Nanobody design against the ribonuclease P protein component from Monoglobus

Target, the Monoglobus ribonuclease P protein component: MKGIAVLKRNTDFRRLYRQGKSAVTSTLVVYAMPNRQGTDRLGLTAGKKVGCAVKRNRAKRRLRALFADYSIKRLSGSVKKSCDFVIVARAAAVDASPARLRADFETAVSKVIKAAGV

Starting nanobody, numbered sequentially like the target: QVQLVESGGGLVQAGDSLTLSCAASGRTSDVLYMGWFRQHPGKEREFVASIHTEVDFTYYADSVKGRFTISRDDVKNMVYLQMNSLKPEDTAVYYCAATKTPPLKLGARYYDYWGQGTQVTVSS

Computed backbone of the complex, before any changes:
Amino acid sequence: MKGIAVLKRNTDFRRLYRQGKSAVTSTLVVYAMPNRQGTDRLGLTAGKKVGCAVKRNRAKRRLRALFADYSIKRLSGSVKKSCDFVIVARAAAVDASPARLRADFETAVSKVIKAAGV
Amino acid sequence: QVQLVESGGGLVQAGDSLTLSCAASGRTSDVLYMGWFRQHPGKEREFVASIHTEVDFTYYADSVKGRFTISRDDVKNMVYLQMNSLKPEDTAVYYCAATKTPPLKLGARYYDYWGQGTQVTVSS
């Protein structure tokens, strides 16, 4: 994913699961917490319930596109603390309508950013 | 909105194994974590183990790490606690718990829904 720093280490994902602010929707879960990196970082995952590798990759691709749009909006808005994000695709993320997936994404990111105070 | 029912408790000898089960029902779709706590006589409930409902992420209290395993069956909406190498110190009432919000710490106060508890007694 060009232009967006990624979370690669399992320990980073585990930190977000344990300590991050979260929001659960029908299609996805978002975790966020402030970081000291100076840039947002994104980790994407899909659980076993999503299905085979093709479905998991489709769900992650859809969420990556939404985060890319969101990331552009963050950079052009008011200065905020940079964050680590983990986004977990739920089974419905594979085939949810574009409108539903975007609405869930926007609801979840808004909620976690507000909860994190950033 | 979420009902939790534990089963599988009993009397066993030190060194034995035992599996606890927790059946979840009701509005479970936005439950984020499920877990097990235990309460020794005269003490507060203490954290034993937790499992994330969407990803392969589990966490254990140091006192049970390596001996206990938490797992889930998504089809049956069940969570299990496999307890191996049981010690008399493991004697307690074990509770299944669930939360729809992230448990920022391991304390019982961060879990919203609770079962009635099942007694585990480990004799020497």

All structures and binding effects here were predicted from modelled interfaces, and none was measured.

Round 1 made the swaps V55L and F57I in CDR2, and the predicted interaction with the target was weakened. In the starting design, V55 had rested against target Y17 and V88, and F57 against target R14 and Y17. The variant could not be placed reliably, so its contacts were unknown. Both swaps stayed hydrophobic, which suggested that shape mattered too. The starting design remained the incumbent.

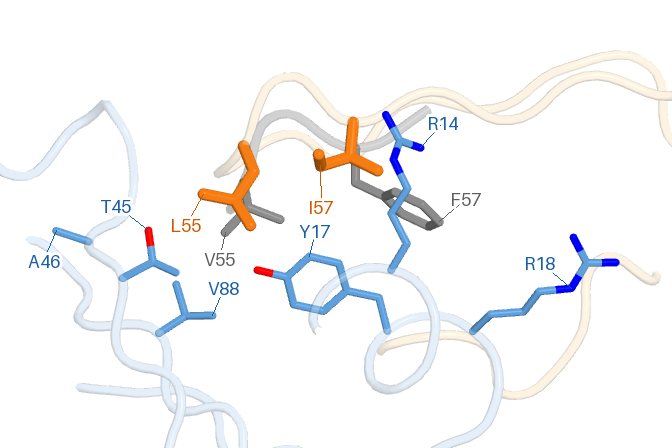
V55L and F57I near target R14, Y17 and V88, with old side chains gray, new ones orange and target residues blue. The close-ups each come from a single predicted structure, whose polar contacts are dashed; some don't hold up in repeat predictions, and the text doesn't count them.

Engineered into the incumbent in round 2, Y33R in CDR1 and L104I in CDR3 left predicted binding about the same. Y33 had hydrogen-bonded to the backbone of target Y17, whereas R33 found no lasting partner. L104 had only grazed target R18 through K21, but I104 leaned on R18 and made a main-chain hydrogen bond with Y17. The loss and gain may have cancelled. Neither swap was kept.

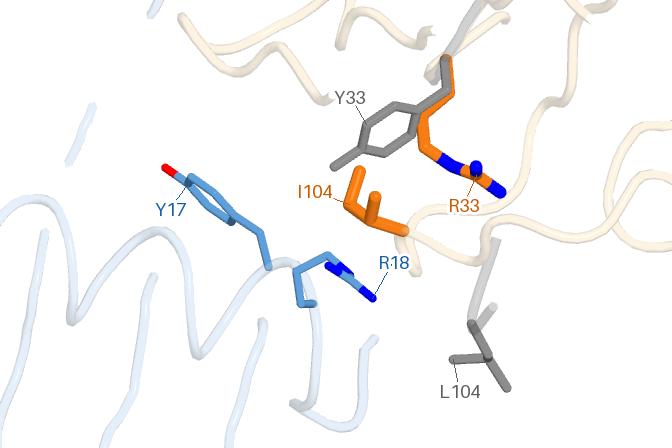
L104I and Y33R beside target Y17 and R18, with the old binder laid onto the new pose.

My read on round 3, E54D in CDR2 with L106F in CDR3, was a probable loss in predicted affinity. E54 had lain against target R90 and formed a salt bridge with it, while L106 had just brushed target R18. Aspartate keeps the charge but is one carbon shorter, so it may have fallen short of R90. With no dependable model of the complex, that remained a guess. The pair was dropped.

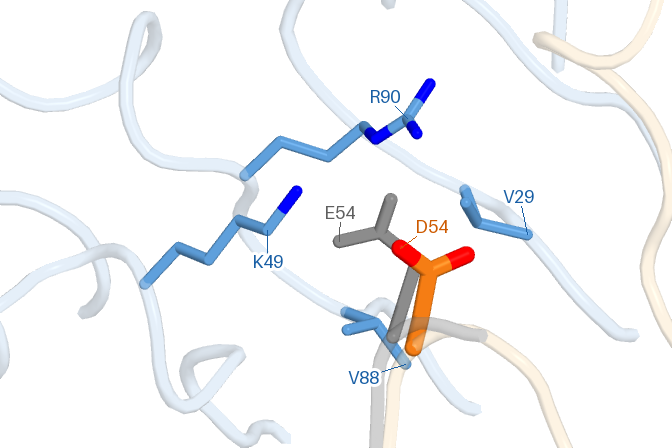
E54D among target V29, K49, V88 and R90.

In round 4, the model said P102A and L104M, both in CDR3, greatly strengthened the interface. P102 had sat against target S22, and A102 made a backbone hydrogen bond to it. Replacing proline frees a backbone NH and lets a loop bend differently, either of which could have helped it meet the target strand. M104 only skimmed target R18, so the contacts pointed toward position 102, though neither swap was tested alone. This variant became the incumbent.

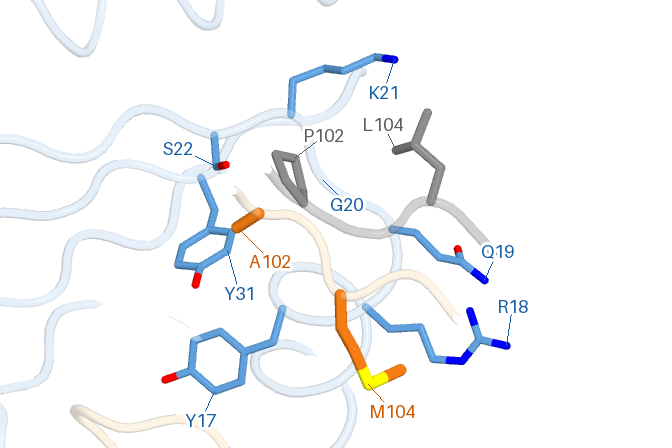
P102A and L104M beside target Y17 through S22 and Y31.

Round 5's T53W in CDR2 and L106Y in CDR3 appeared to impair predicted binding. Despite their size, the new rings gained nothing: position 53 still only grazed target K49, and position 106 target R18. Binder framework residue R72 did come close to target K48, and repulsion between those positive charges may have contributed. The incumbent stayed.

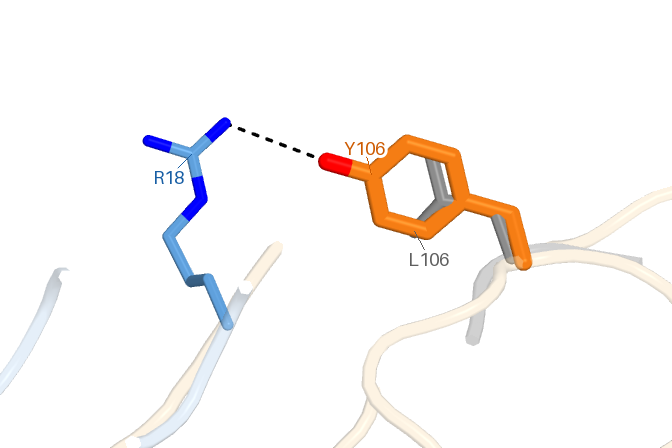
L106Y next to target R18.

In round 6's F57L and P103L variant, the predicted interaction was preserved. L57 kept the phenylalanine's contacts with target R14 and Y17. In CDR3, P103 had been at the fringe of target R18 and Q19, whereas L103 settled against target G20 and Y31. Binder A102 gained a backbone hydrogen bond to Y31, and binder Y59 reached R14. Against that, binder Y33 and V55 lost their hold on Y17, and binder E54 lost a main-chain hydrogen bond it had with target K48 in the incumbent. The trade looked even and was not adopted.

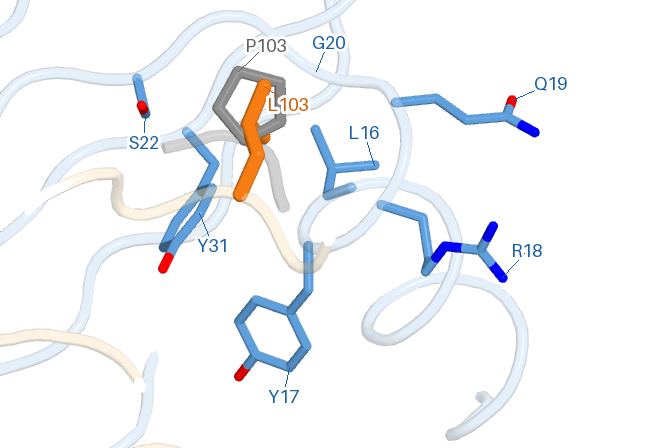
P103L near target Y17, G20, S22 and Y31.

Introduced together in round 7, the CDR2 swaps H52R and F57I sharply loosened predicted binding. H52 had hydrogen-bonded to target Y31, and F57 had covered target R14 and Y17. No trustworthy pose emerged. A long, positive arginine may have been a poor substitute for histidine on such a basic surface, but F57I had also been part of the loss in round 1. Both were discarded.

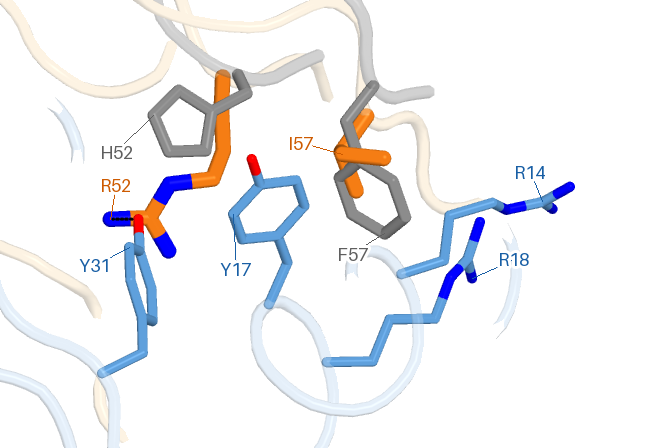
F57I and H52R near target R14, Y17, R18 and Y31.

For Y33F with E54S in round 8, my read was a likely drop in predicted affinity. Lacking the hydroxyl, F33 could not hydrogen-bond to the backbone of target Y17 and hardly met the target. S54 kept the main-chain bond with target K48 but gave up both the salt bridge and the packing with target R90. Since round 2 had tolerated losing the Y33 bond, R90 seemed the likelier cost. The incumbent was unchanged.

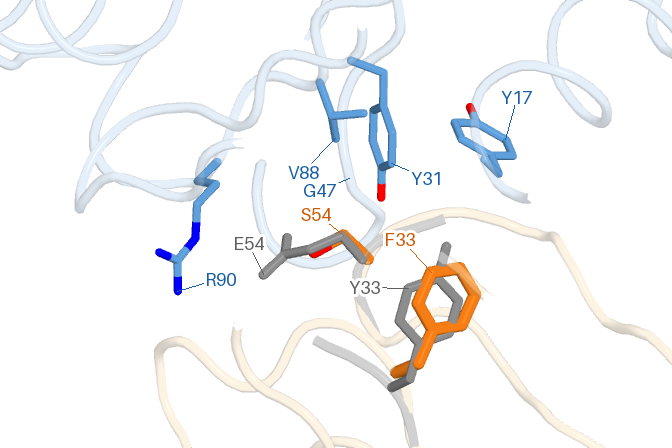
E54S and Y33F with target Y17, Y31, V88 and R90.

The model said round 9's E54G and F57Y weakened the interface severely. Glycine left no side chain to pair with target R90, and tyrosine added a polar hydroxyl to the ring that had lain on target R14 and Y17. The variant's placement was too uncertain to show which mattered more, and it was set aside.

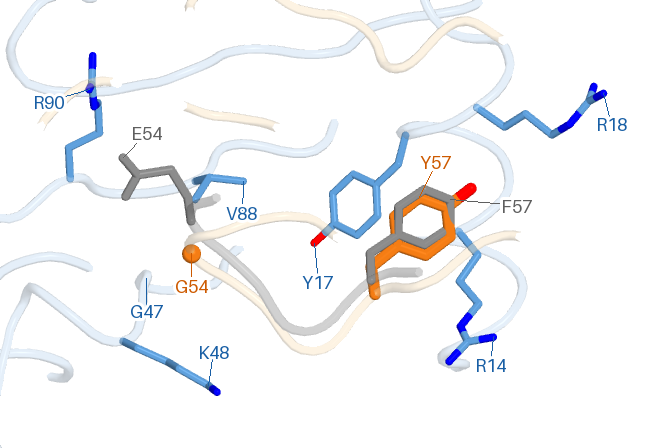
E54G and F57Y near target R14, Y17, K48 and R90.

E54R and F57W, in round 10, appeared to impair predicted binding heavily. The first put a positive charge where glutamate had paired with target R90, and the second put a larger ring at the site on target R14 and Y17. Repulsion and crowding were plausible, although no reliable complex was available to show either. Neither swap went forward.

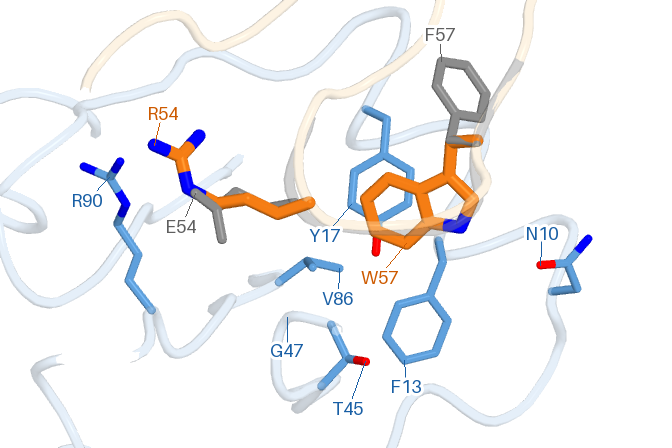
F57W and E54R near target F13, Y17 and R90, with the variant laid onto the earlier design's pose.

With Y59R in CDR2 and L106K in round 11, the modelled interaction was essentially maintained. Y59 had both leaned on target R18 and hydrogen-bonded to it. R59 bonded to the R18 backbone instead, and binder F57 picked up packing against R18. K106 made no persistent contact, where leucine had made very little. These peripheral positions seemed to tolerate positive charge, but the incumbent was retained.

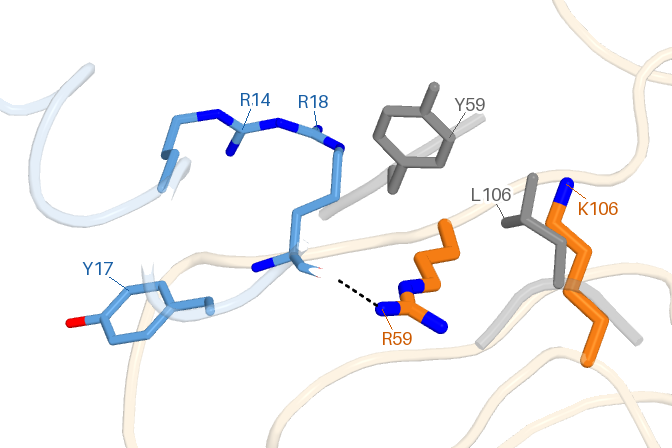
Y59R and L106K beside target R14, Y17 and R18.

Built into the incumbent in round 12, E54F and F57L loosened predicted binding. F54 lay against target V24, V29 and R90, but had neither the salt bridge nor the main-chain bond to target K48. L57 again held target R14 and Y17. Binder A102 gained contact with target R18 but lost its bond to target S22, and binder Y59 lost its bond to R18. As F57L had been tolerated in round 6, the likelier reading was that hydrophobic contact could not replace the charge at 54. The pair was rejected.

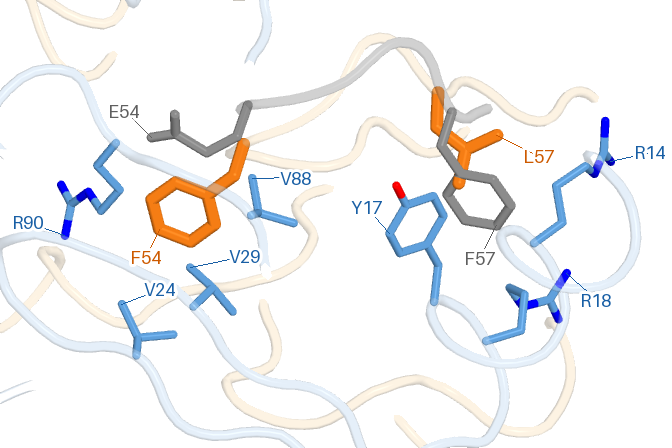
E54F and F57L with target R14, Y17, V24, V29 and R90.

I read round 13, S29V in CDR1 with V55L, as a probable large loss in predicted affinity. The contacts did not explain it. Binder position 29 kept its backbone hydrogen bond to target R90, and L55 touched target Y17 and V88 just as valine had. V55L had also featured in round 1's loss, hinting at little room for a longer side chain. The incumbent stood.

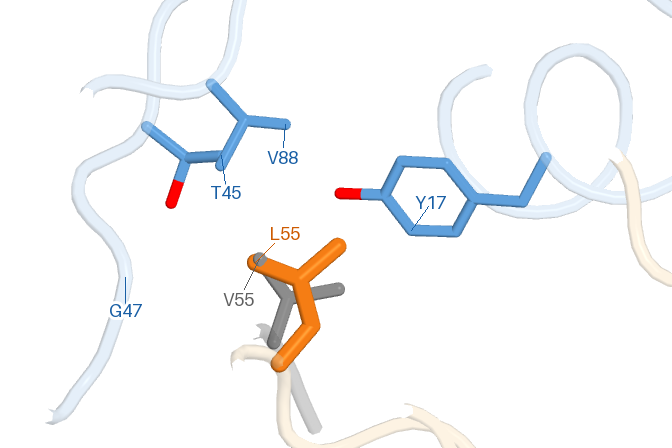
V55L among target Y17, T45, G47 and V88.

According to the model, round 14's Y33M and F57H weakened the interface greatly. Methionine removed the hydroxyl that had reached the backbone of target Y17, and histidine offered target R14 and Y17 a smaller, more polar ring. Reduced hydrophobic cover was a possible cause, but the pose was too doubtful to check. Both swaps were left behind.

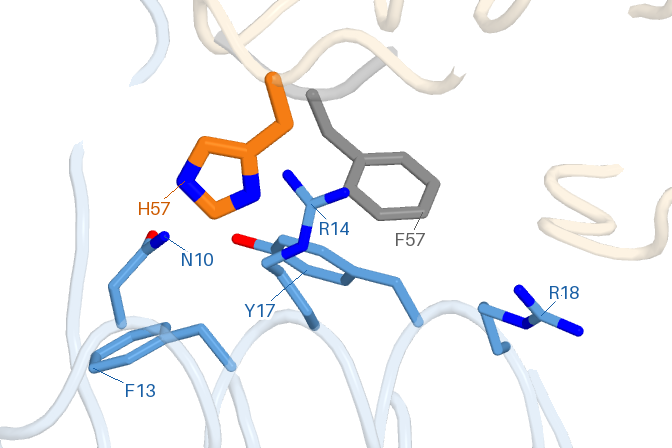
F57H near target F13, R14, Y17 and R18.

In round 15, T53Y and F57Q appeared to damage predicted binding badly. Y53, like threonine, scarcely reached target K49. Q57 stayed on target Y17 and exchanged packing on target R14 for hydrogen bonds to R14 and N10. Binder D56 gained a salt bridge with target K48, and binder Y59 and P103 added packing, though Y59 lost its bond to target R18. The new polar contacts may not have repaid the loss of a hydrophobic ring. The variant was not kept.

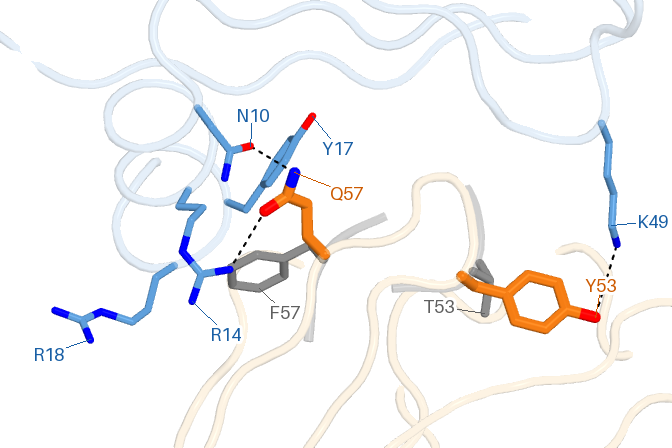
F57Q and T53Y with target N10, R14, Y17 and K49.

In the round 16 variant, L32Y in CDR1 with F57Y, the predicted interaction was much weaker. L32 had touched target V24 and V29, while Y32 reached only V24. Y57 kept its contacts with target R14 and Y17. Binder Y33, Y59 and A102 lost their hydrogen bonds to target Y17, R18 and S22 respectively, while A102 gained one to target Y31 and binder P103 met S22. The bulkier residues may have shifted the loops. The incumbent remained.

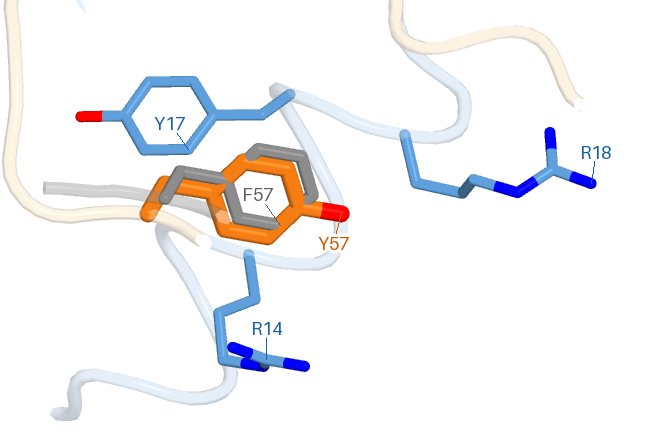
F57Y beside target R14, Y17 and R18.

Added to the incumbent in round 17, Y33W and P103T tightened predicted binding substantially. W33 gave up the hydrogen bond to target Y17 and made only slight contact. T103, replacing a proline that had hardly engaged, rested on target Q19, hydrogen-bonded to the backbone of target G20, and bonded to target S22 through both backbone and side chain. Threonine supplies an NH and a hydroxyl that proline lacks, which probably suited this polar stretch, though W33 may have contributed. Binder A102 moved its backbone bond from S22 to target Y31, binder F57 gained target R18, and binder E54 lost its bond to target K48. This became the new incumbent.

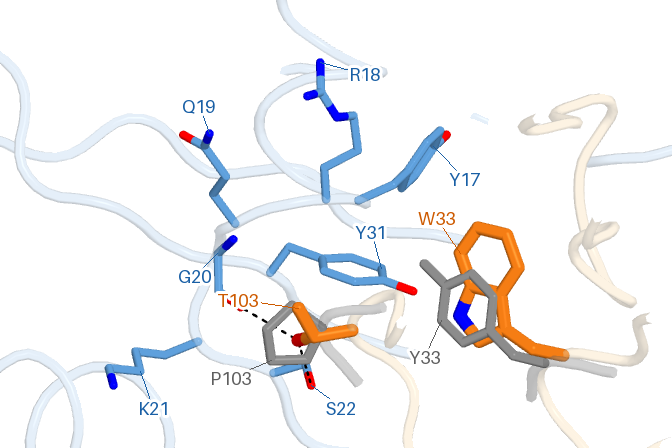
P103T and Y33W with target Y17 through S22 and Y31.

My read on A102N and M104V in round 18 was a steep fall in predicted affinity. A102 had nestled against target Y31 and bonded to it, whereas N102 lay on target K21 and S22. M104, which in this incumbent had packed against target R18 and made a main-chain bond with target Y17, gave way to a valine that only grazed them. Binder T103 lost two of its hydrogen bonds, to target G20 and S22, and binder T53 lost its backbone bond to target K49. Gains at binder L32, W33 and E54 evidently did not compensate for what looked like a displaced CDR3. The swaps were dropped.

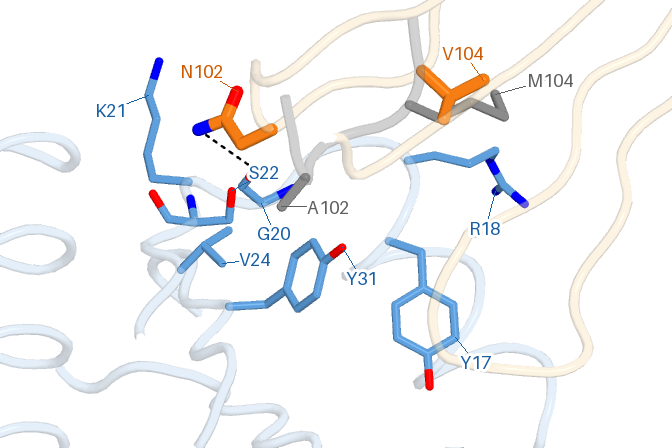
A102N and M104V near target Y17, R18, K21, S22 and Y31.

The best design was the round 17 variant, carrying Y33W, P102A, P103T and M104 in place of L104. It had a confidently modelled interface and was predicted to bind far better than the start.

Final nanobody: QVQLVESGGGLVQAGDSLTLSCAASGRTSDVLWMGWFRQHPGKEREFVASIHTEVDFTYYADSVKGRFTISRDDVKNMVYLQMNSLKPEDTAVYYCAATKTATMKLGARYYDYWGQGTQVTVSS

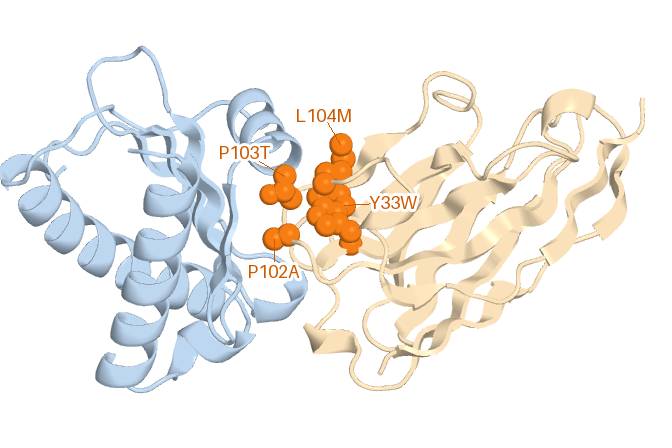
The whole final complex, with the target pale blue, the binder pale orange and side chains that differ from the start as orange spheres.

The predictions favored a CDR3 able to hydrogen-bond along target Y17 through S22 and to Y31: small alanine at 102 and threonine at 103 in place of prolines, with methionine at 104 against R18. In CDR2 they favored glutamate at 54 for target R90, compact valine at 55 for Y17 and V88, histidine at 52 for Y31, and a hydrophobic residue at 57 for R14, Y17 and R18, where phenylalanine was kept and leucine seemed tolerable. In CDR1, S29 held R90 through its backbone and L32 covered V24, while the hydrogen bond from position 33 seemed dispensable.

Since swaps always came in pairs, the cautions are inferences. The predictions went against any replacement tried for E54, leucine at 55, isoleucine or polar or larger residues at 57, aromatic rings at 53 and 106, and asparagine at 102 combined with valine at 104.